Engineer: The target is a Cro/C1-type helix-turn-helix DNA-binding protein from Rikenellaceae, possibly just one domain of it. Its sequence is: MLKMNISRVLALKGIDNAYTYLKKHGYKHTKAYYLSRSLTQKIDVNDLERICLKLNCTPNDLFEWTPSKPENDIDGHALQSIRRKDAAVGLVKLVQGLPVEQMDEIEKMILEKVRKTAKVKEE

The starting binder is a 67-residue minibinder with this sequence: SDFIDKVNIMSFDDLIRLRKKLKRQLKRAKRKAKKGGSKKIRRKIRRLRKEIRQTFIALLDSLIRSQ

Backbone model:
């Protein structure tokens, strides 16, 4: 089964209440409820584009797959790439508990790594 | 506009620059609080800490998406 999980994408961006976020950004009650609960069965591709632009994501980020039948769980199938695990959401939650000073140490390590990568590409 | 919305569409380099600005503002606010903390300065410190955390989450999201 494919589901559009906006709540997971919003959680990765530090937004814990998808319904409230969607209501704040112009979605009416019913649509915000269905989107926040991953209950949407039909979506207009223009709406999908608007959501991706607003959240700075792709359609691939929004959808997740769980095999509806065991025989559909085929190793190497392309849908396996969107069989989501919440490891990145777990990382964001862990970081939310860190003192600001410890974030600085992690940021320095990230910057060091990014600078090394950019320098190699230019060479 | 909402701070989270602004931050979540910022580039990695823009996030780094914003984080440097916020950290300087926090350092100045902490110094003022030592001299005589008001409710206003304590609210500013809480806001800056929240914004520094939000920009860090956005920085991690940007890094994860670049993989």
């Amino acid at each position: 089964m494919l589901k559009m999980n906006i709540s997971r994408v919003l959680a990765l961006k530090g937004i814990d209440n998808a319904y409230t976020y969607l209501k704040k950004h112009g979605y009416k009650h019913t649509k915000a409820y269905y989107l926040s609960r991953s209950l949407t069965q039909k979506i207009d591709v223009n709406d999908l584009e608007r959501i991706c632009l607003k959240l700075n994501c792709t359609p691939n980020d929004l959808f997740e797959w769980t095999p509806s039948k065991p025989e559909n769980d085929i190793d190497g199938h392309a849908l396996q790439s969107i069989r989501r695990k919440d490891a990145a959401v777990g990382l964001v939650k862990l970081v939310q508990g860190l003192p600001v000073e410890q974030m600085d140490e992690i940021e320095k390590m990230i910057l060091e790594k990014v600078r090394k990568t950019a320098k190699v590409k230019e060479e | 506009s909402d701070f989270i919305d602004k931050v979540n569409i910022m580039s990695f380099d823009d996030l780094i620059r914003l984080r440097k600005k916020l950290k300087r503002q926090l350092k100045r606010a902490k110094r003022k609080a030592k001299k005589g903390g008001s409710k206003k300065i304590r609210r500013k410190i809480r806001r800056l800490r929240k914004e520094i955390r939000q920009t860090f989450i956005a920085l991690l999201d940007s890094l994860i998406r670049s993989q």

Where does it sit?

Analyst: Across two target regions. One includes Lys13, Ile15 and Asn56. The other is helical, with greasy Val95, Met103 and Ile110 near acidic Asp104 and Glu107. All structures and binding outcomes here come from computation, not measurement.

Engineer: Binder Asp61, in helix 3, forms a salt bridge with target Lys13. Is D61N tolerated without loss of affinity?

Analyst: Yes, predicted affinity is about unchanged, so the baseline, our best design so far, stays. Asn61 hydrogen-bonds to the backbone of target Leu12, which may offset the lost bridge.

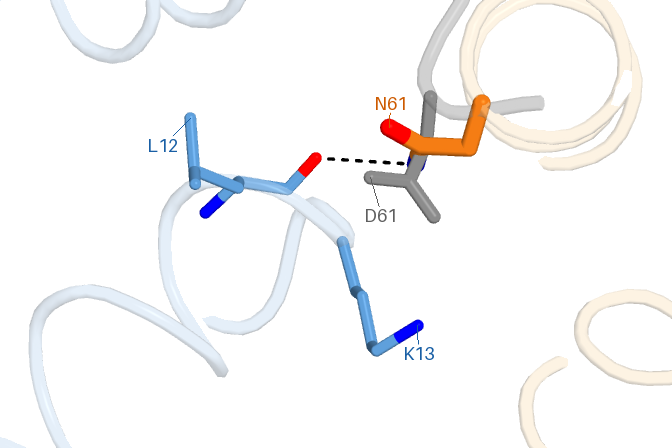
D61N beside target Leu12 and Lys13, with the old side chain gray, the new one orange and target residues blue. In every panel, a dashed line is a polar contact in that particular model; the text goes by what most predictions agree on, which may be fewer bonds.

Engineer: Binder Arg53, in helix 3, hydrogen-bonds to the target backbone at Val95, Gln96 and Leu98, and touches Met103. Does the binder attach better after R53K?

Analyst: No, it is predicted to attach about as before, and the swap is set aside. Lysine retains the Gln96 bond and the Met103 contact, apparently enough to stand in for arginine.

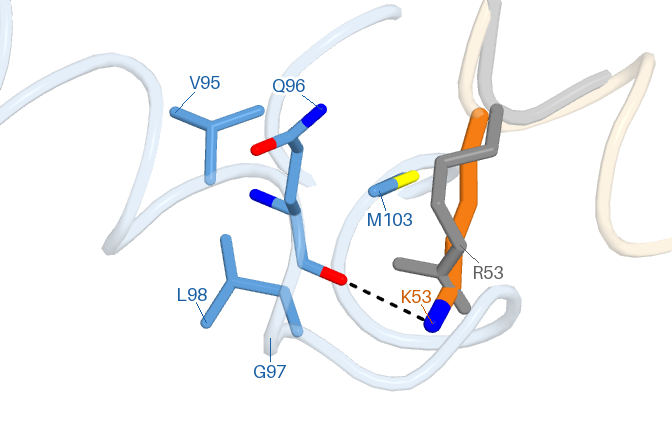
R53K with target Val95, Gln96, Leu98 and Met103.

Engineer: In helix 2, binder Arg19 lies against target Glu107 in a salt bridge. Should R19H be considered a gain-of-binding mutant?

Analyst: Yes, it gains predicted binding and becomes the baseline. His19 hydrogen-bonds to Glu107, while binder Arg53 and Ile57 gain contact with target Val95, though some contacts elsewhere go. A shorter polar side chain may let the helices settle better.

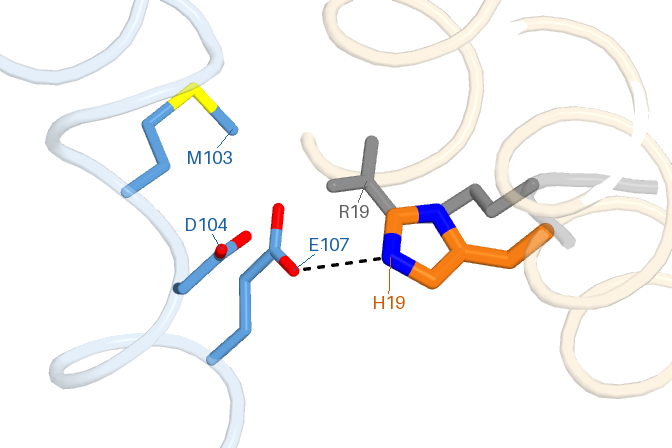
R19H with target Met103, Asp104 and Glu107.

Engineer: Binder Phe56, in helix 3, rests on target Val95, Met103, Glu107 and Ile110. Would binding be better or worse after F56M?

Analyst: Neither, it is modelled as similar, so phenylalanine stays. Methionine reaches only Met103 and Glu107, which suggests that the ring's wider coverage is dispensable.

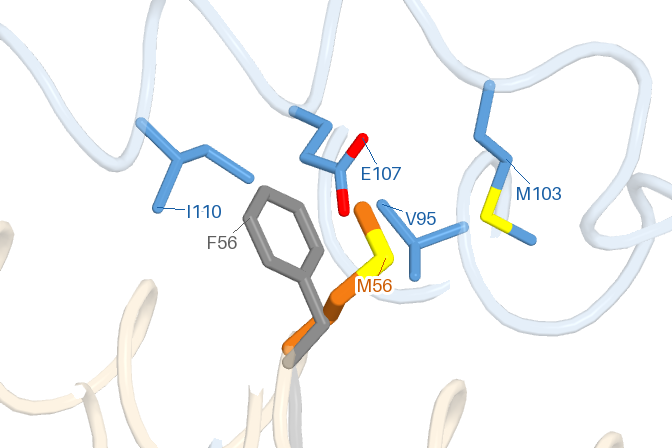
F56M with target Val95, Met103, Glu107 and Ile110.

Engineer: Binder Leu59, in helix 3, has no lasting contact with the target. What would you expect from L59P?

Analyst: Expect far weaker binding; the mutant is dropped. The prediction cannot place it on the target with confidence. Proline lacks the backbone NH that a helix needs, so it probably distorts the one carrying much of the interface.

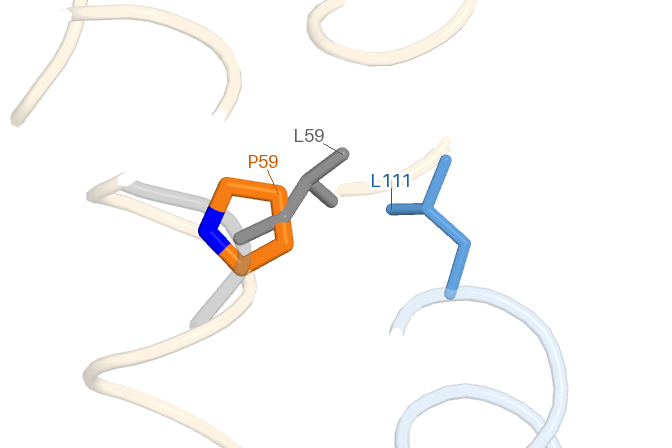
L59P with target Leu111.

Engineer: Binder Ile9, in helix 1, only grazes target Asn56. Is I9F tolerated?

Analyst: Yes, and predicted affinity even improves, so it joins the baseline. The larger ring settles against Asn56, plausibly filling space that isoleucine leaves open. Binder Asp5 also regains a hydrogen bond to target Tyr21.

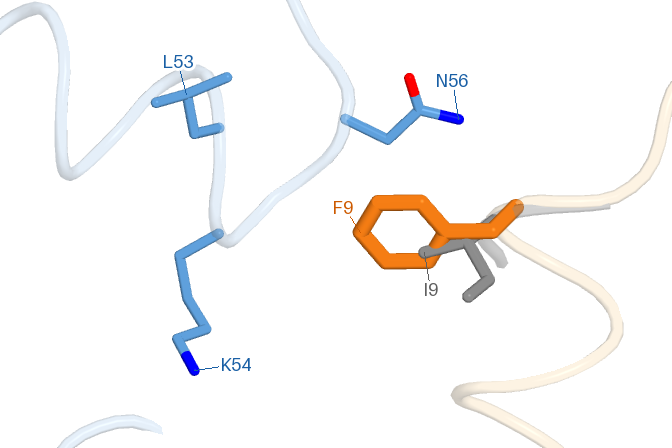
I9F with target Leu53, Lys54 and Asn56.

Engineer: Next door, binder Asn8 touches target Lys13 and shares a backbone hydrogen bond with target Asn56. Does N8D attach better?

Analyst: No, it is predicted to attach less well, so asparagine stays. Asp8 keeps both contacts and adds a salt bridge to Lys13, but binder Asp5 loses target Tyr21. Taking a charge out of water may cost more than the bridge repays.

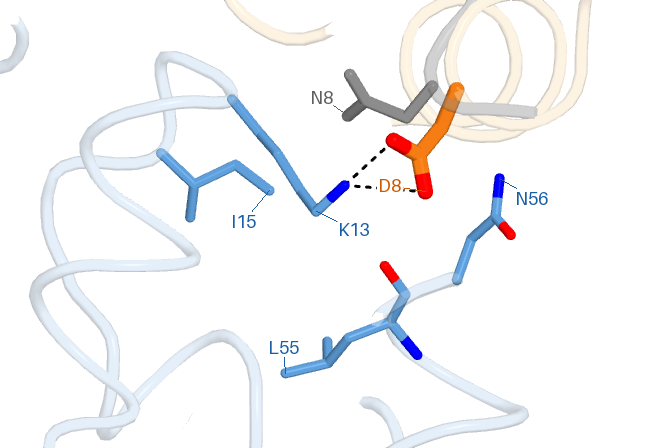
N8D with target Lys13, Ile15, Leu55 and Asn56.

Engineer: Binder Ile16, in helix 2, just brushes target Leu111. Does I16V count as a gain of binding?

Analyst: No, it loses predicted binding and is discarded. Valine, one carbon smaller, makes no persistent target contact. That light touch may matter, or valine may suit the helix less well.

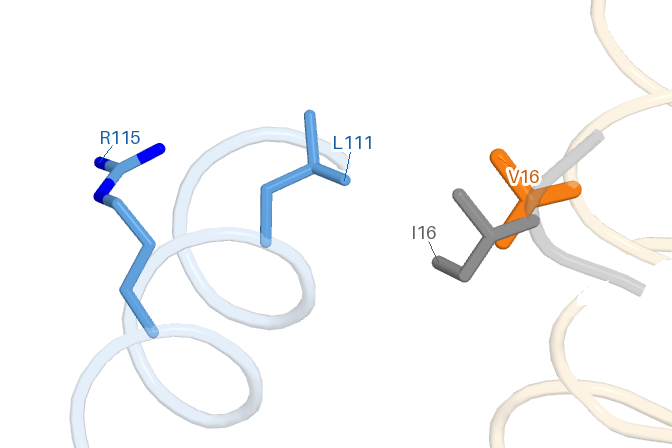
I16V with target Leu111 and Arg115.

Engineer: Back to binder Asp61 and its bridge to target Lys13. Better or worse after D61V?

Analyst: Far worse in the prediction, so aspartate remains. Valine touches target Leu12 but offers no polar group, and binder Arg65 loses a contact with the target's own Asp61. Since asparagine is tolerated, lost polarity or valine's branched shape is a likelier cause than lost charge.

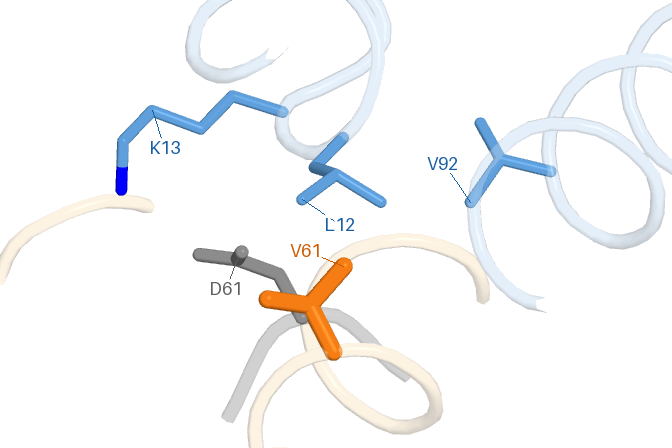
D61V with target Leu12, Lys13 and Val92.

Engineer: Binder His19 hydrogen-bonds to target Glu107. What would you expect from H19L?

Analyst: Expect weaker binding, so histidine is retained. Leucine leans on Glu107 without bonding to it, and binder Phe56 loses target Ile110. That carboxylate seems to want a polar partner.

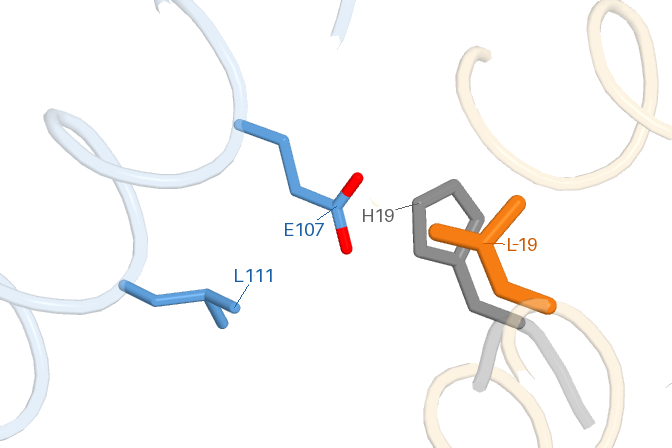
H19L with target Glu107 and Leu111.

Engineer: Binder Arg49, in helix 3, touches target Val100 and pairs with Glu101. Is R49G tolerated without loss of affinity?

Analyst: Yes, with predicted affinity about the same, and the baseline holds. Glycine hardly reaches Val100, the salt bridge goes, and binder Ile52 also loses Val100. These contacts apparently contribute little.

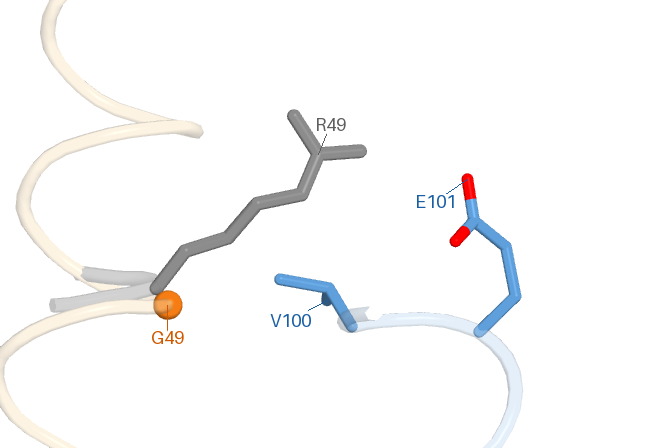
R49G with target Val100 and Glu101.

Engineer: Binder Phe56 still covers target Val95, Met103, Glu107 and Ile110. Does the binder attach better with F56E?

Analyst: No, less well according to the prediction, and the swap is left out. Glutamate gives up the greasy contacts and sits against Glu107, where the two negative charges probably repel.

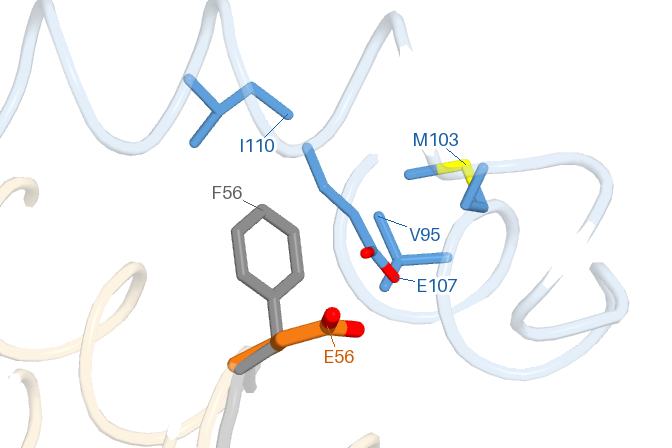
F56E with target Val95, Met103, Glu107 and Ile110.

Engineer: Binder Asn8 still meets target Lys13 and Asn56. Is N8E a gain-of-binding mutant?

Analyst: No, predicted binding falls sharply, so Asn8 stays. Glutamate forms a salt bridge with Lys13, yet binder Asp5 loses its hydrogen bonds to both target Tyr21 and His25. As with aspartate, an acid here seems to unsettle helix 1, and the longer one more so.

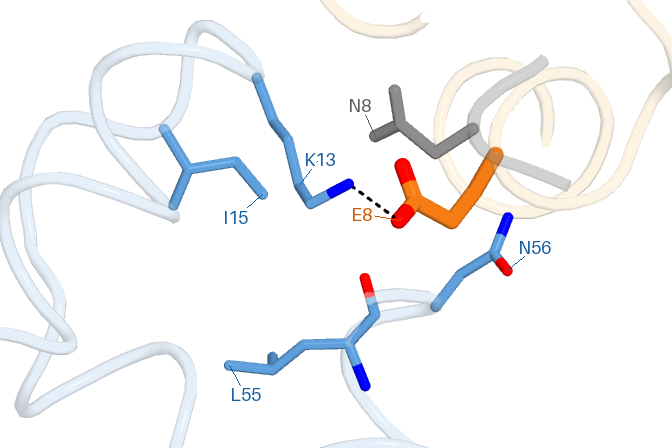
N8E with target Lys13, Ile15, Leu55 and Asn56.

Engineer: Binder Arg53 now bonds to the target backbone at Val95 and Leu98, and touches Val95, Gln96 and Val100. Better or worse with R53K on this baseline?

Analyst: Better, by prediction, and it is carried forward. Lysine bonds to the backbone of Gln96 and Leu98 and lies along Gln96, Val100 and Met103. The same swap is neutral in the starting binder, so its value seems to depend on the fit with His19 and Phe9 present.

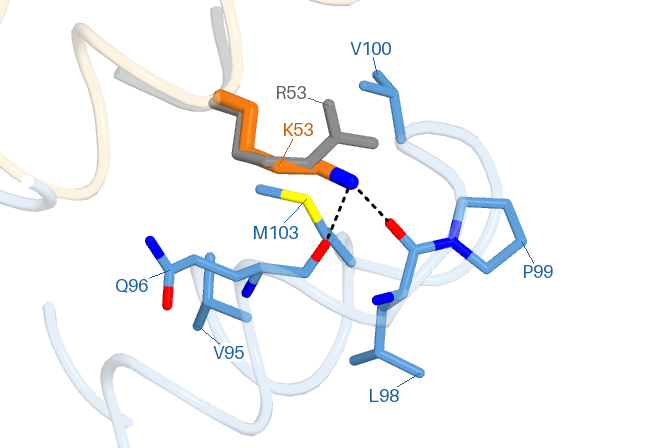
R53K with target Val95, Gln96, Leu98, Val100 and Met103.

Engineer: What would you expect from F56V, with the binder's ring still on target Val95, Met103, Glu107 and Ile110?

Analyst: Expect stronger binding, probably; this mutant is the new baseline. Valine nestles against target Met103 and Ile106. Binder Phe12 picks up target Ile110, and binder Asn8 bonds to target Lys13 and the Leu55 backbone, though a few other contacts go. With methionine neutral and glutamate worse on earlier baselines, the spot seems to favor a nonpolar side chain, and a compact one may let its neighbors close in.

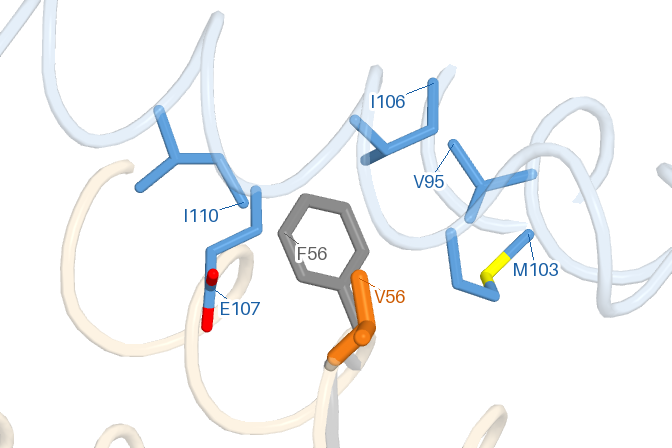
F56V with target Val95, Met103, Ile106, Glu107 and Ile110.

Engineer: Binder Asp61 now touches target Leu12 as well as bridging to Lys13. Is D61N tolerated here?

Analyst: Yes, predicted affinity is essentially unchanged, so Asp61 stays. Asparagine keeps the Leu12 contact without the bridge, again suggesting that the charge is optional.

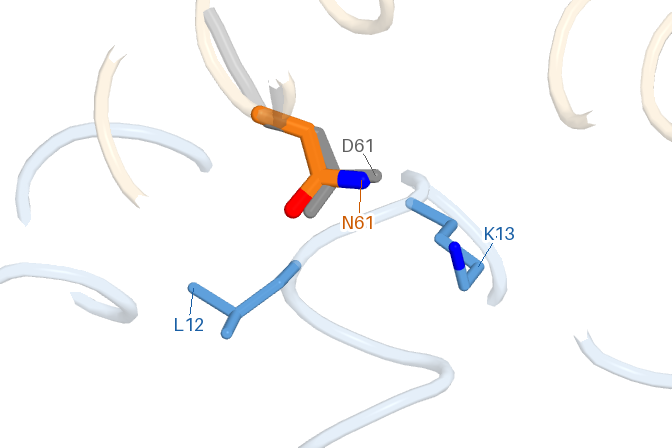
D61N with target Leu12 and Lys13.

Engineer: Which design is best overall?

Analyst: I9F+R19H+R53K+F56V, which is predicted to bind far better than the start, with a confidently modelled interface. Its sequence is: SDFIDKVNFMSFDDLIRLHKKLKRQLKRAKRKAKKGGSKKIRRKIRRLRKEIKQTVIALLDSLIRSQ

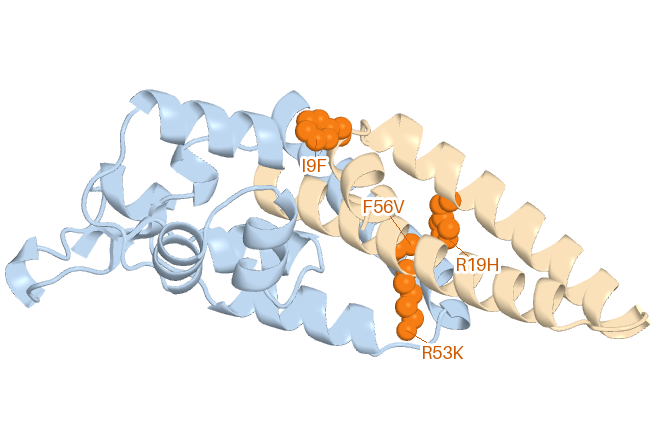
The whole final complex, with the target pale blue, the binder pale orange and the side chains that differ from the start as orange spheres.

Engineer: So what does this target want from a binder?

Analyst: The predictions favor nonpolar side chains along its greasy helical surface: a compact valine at binder position 56 against target Met103 and Ile106, and isoleucine over valine at 16, beside target Leu111. Binder Phe12, Leu60 and Leu63 line that surface too, though no mutant probes them.

Around it, they favor histidine at binder position 19 for target Glu107 and, alongside the other swaps, lysine at 53 for the target backbone at Gln96 and Leu98. Near target Lys13 and Asn56, they favor an aromatic ring at binder position 9, neutral asparagine at 8, and aspartate or asparagine at 61.

They argue against acids at binder positions 8 and 56, greasy replacements at 19 and 61, and proline within helix 3. Salt bridges alone are a poor guide: those from binder positions 49 and 61 can go with little predicted cost, while adding one at 8 comes with weaker predicted binding.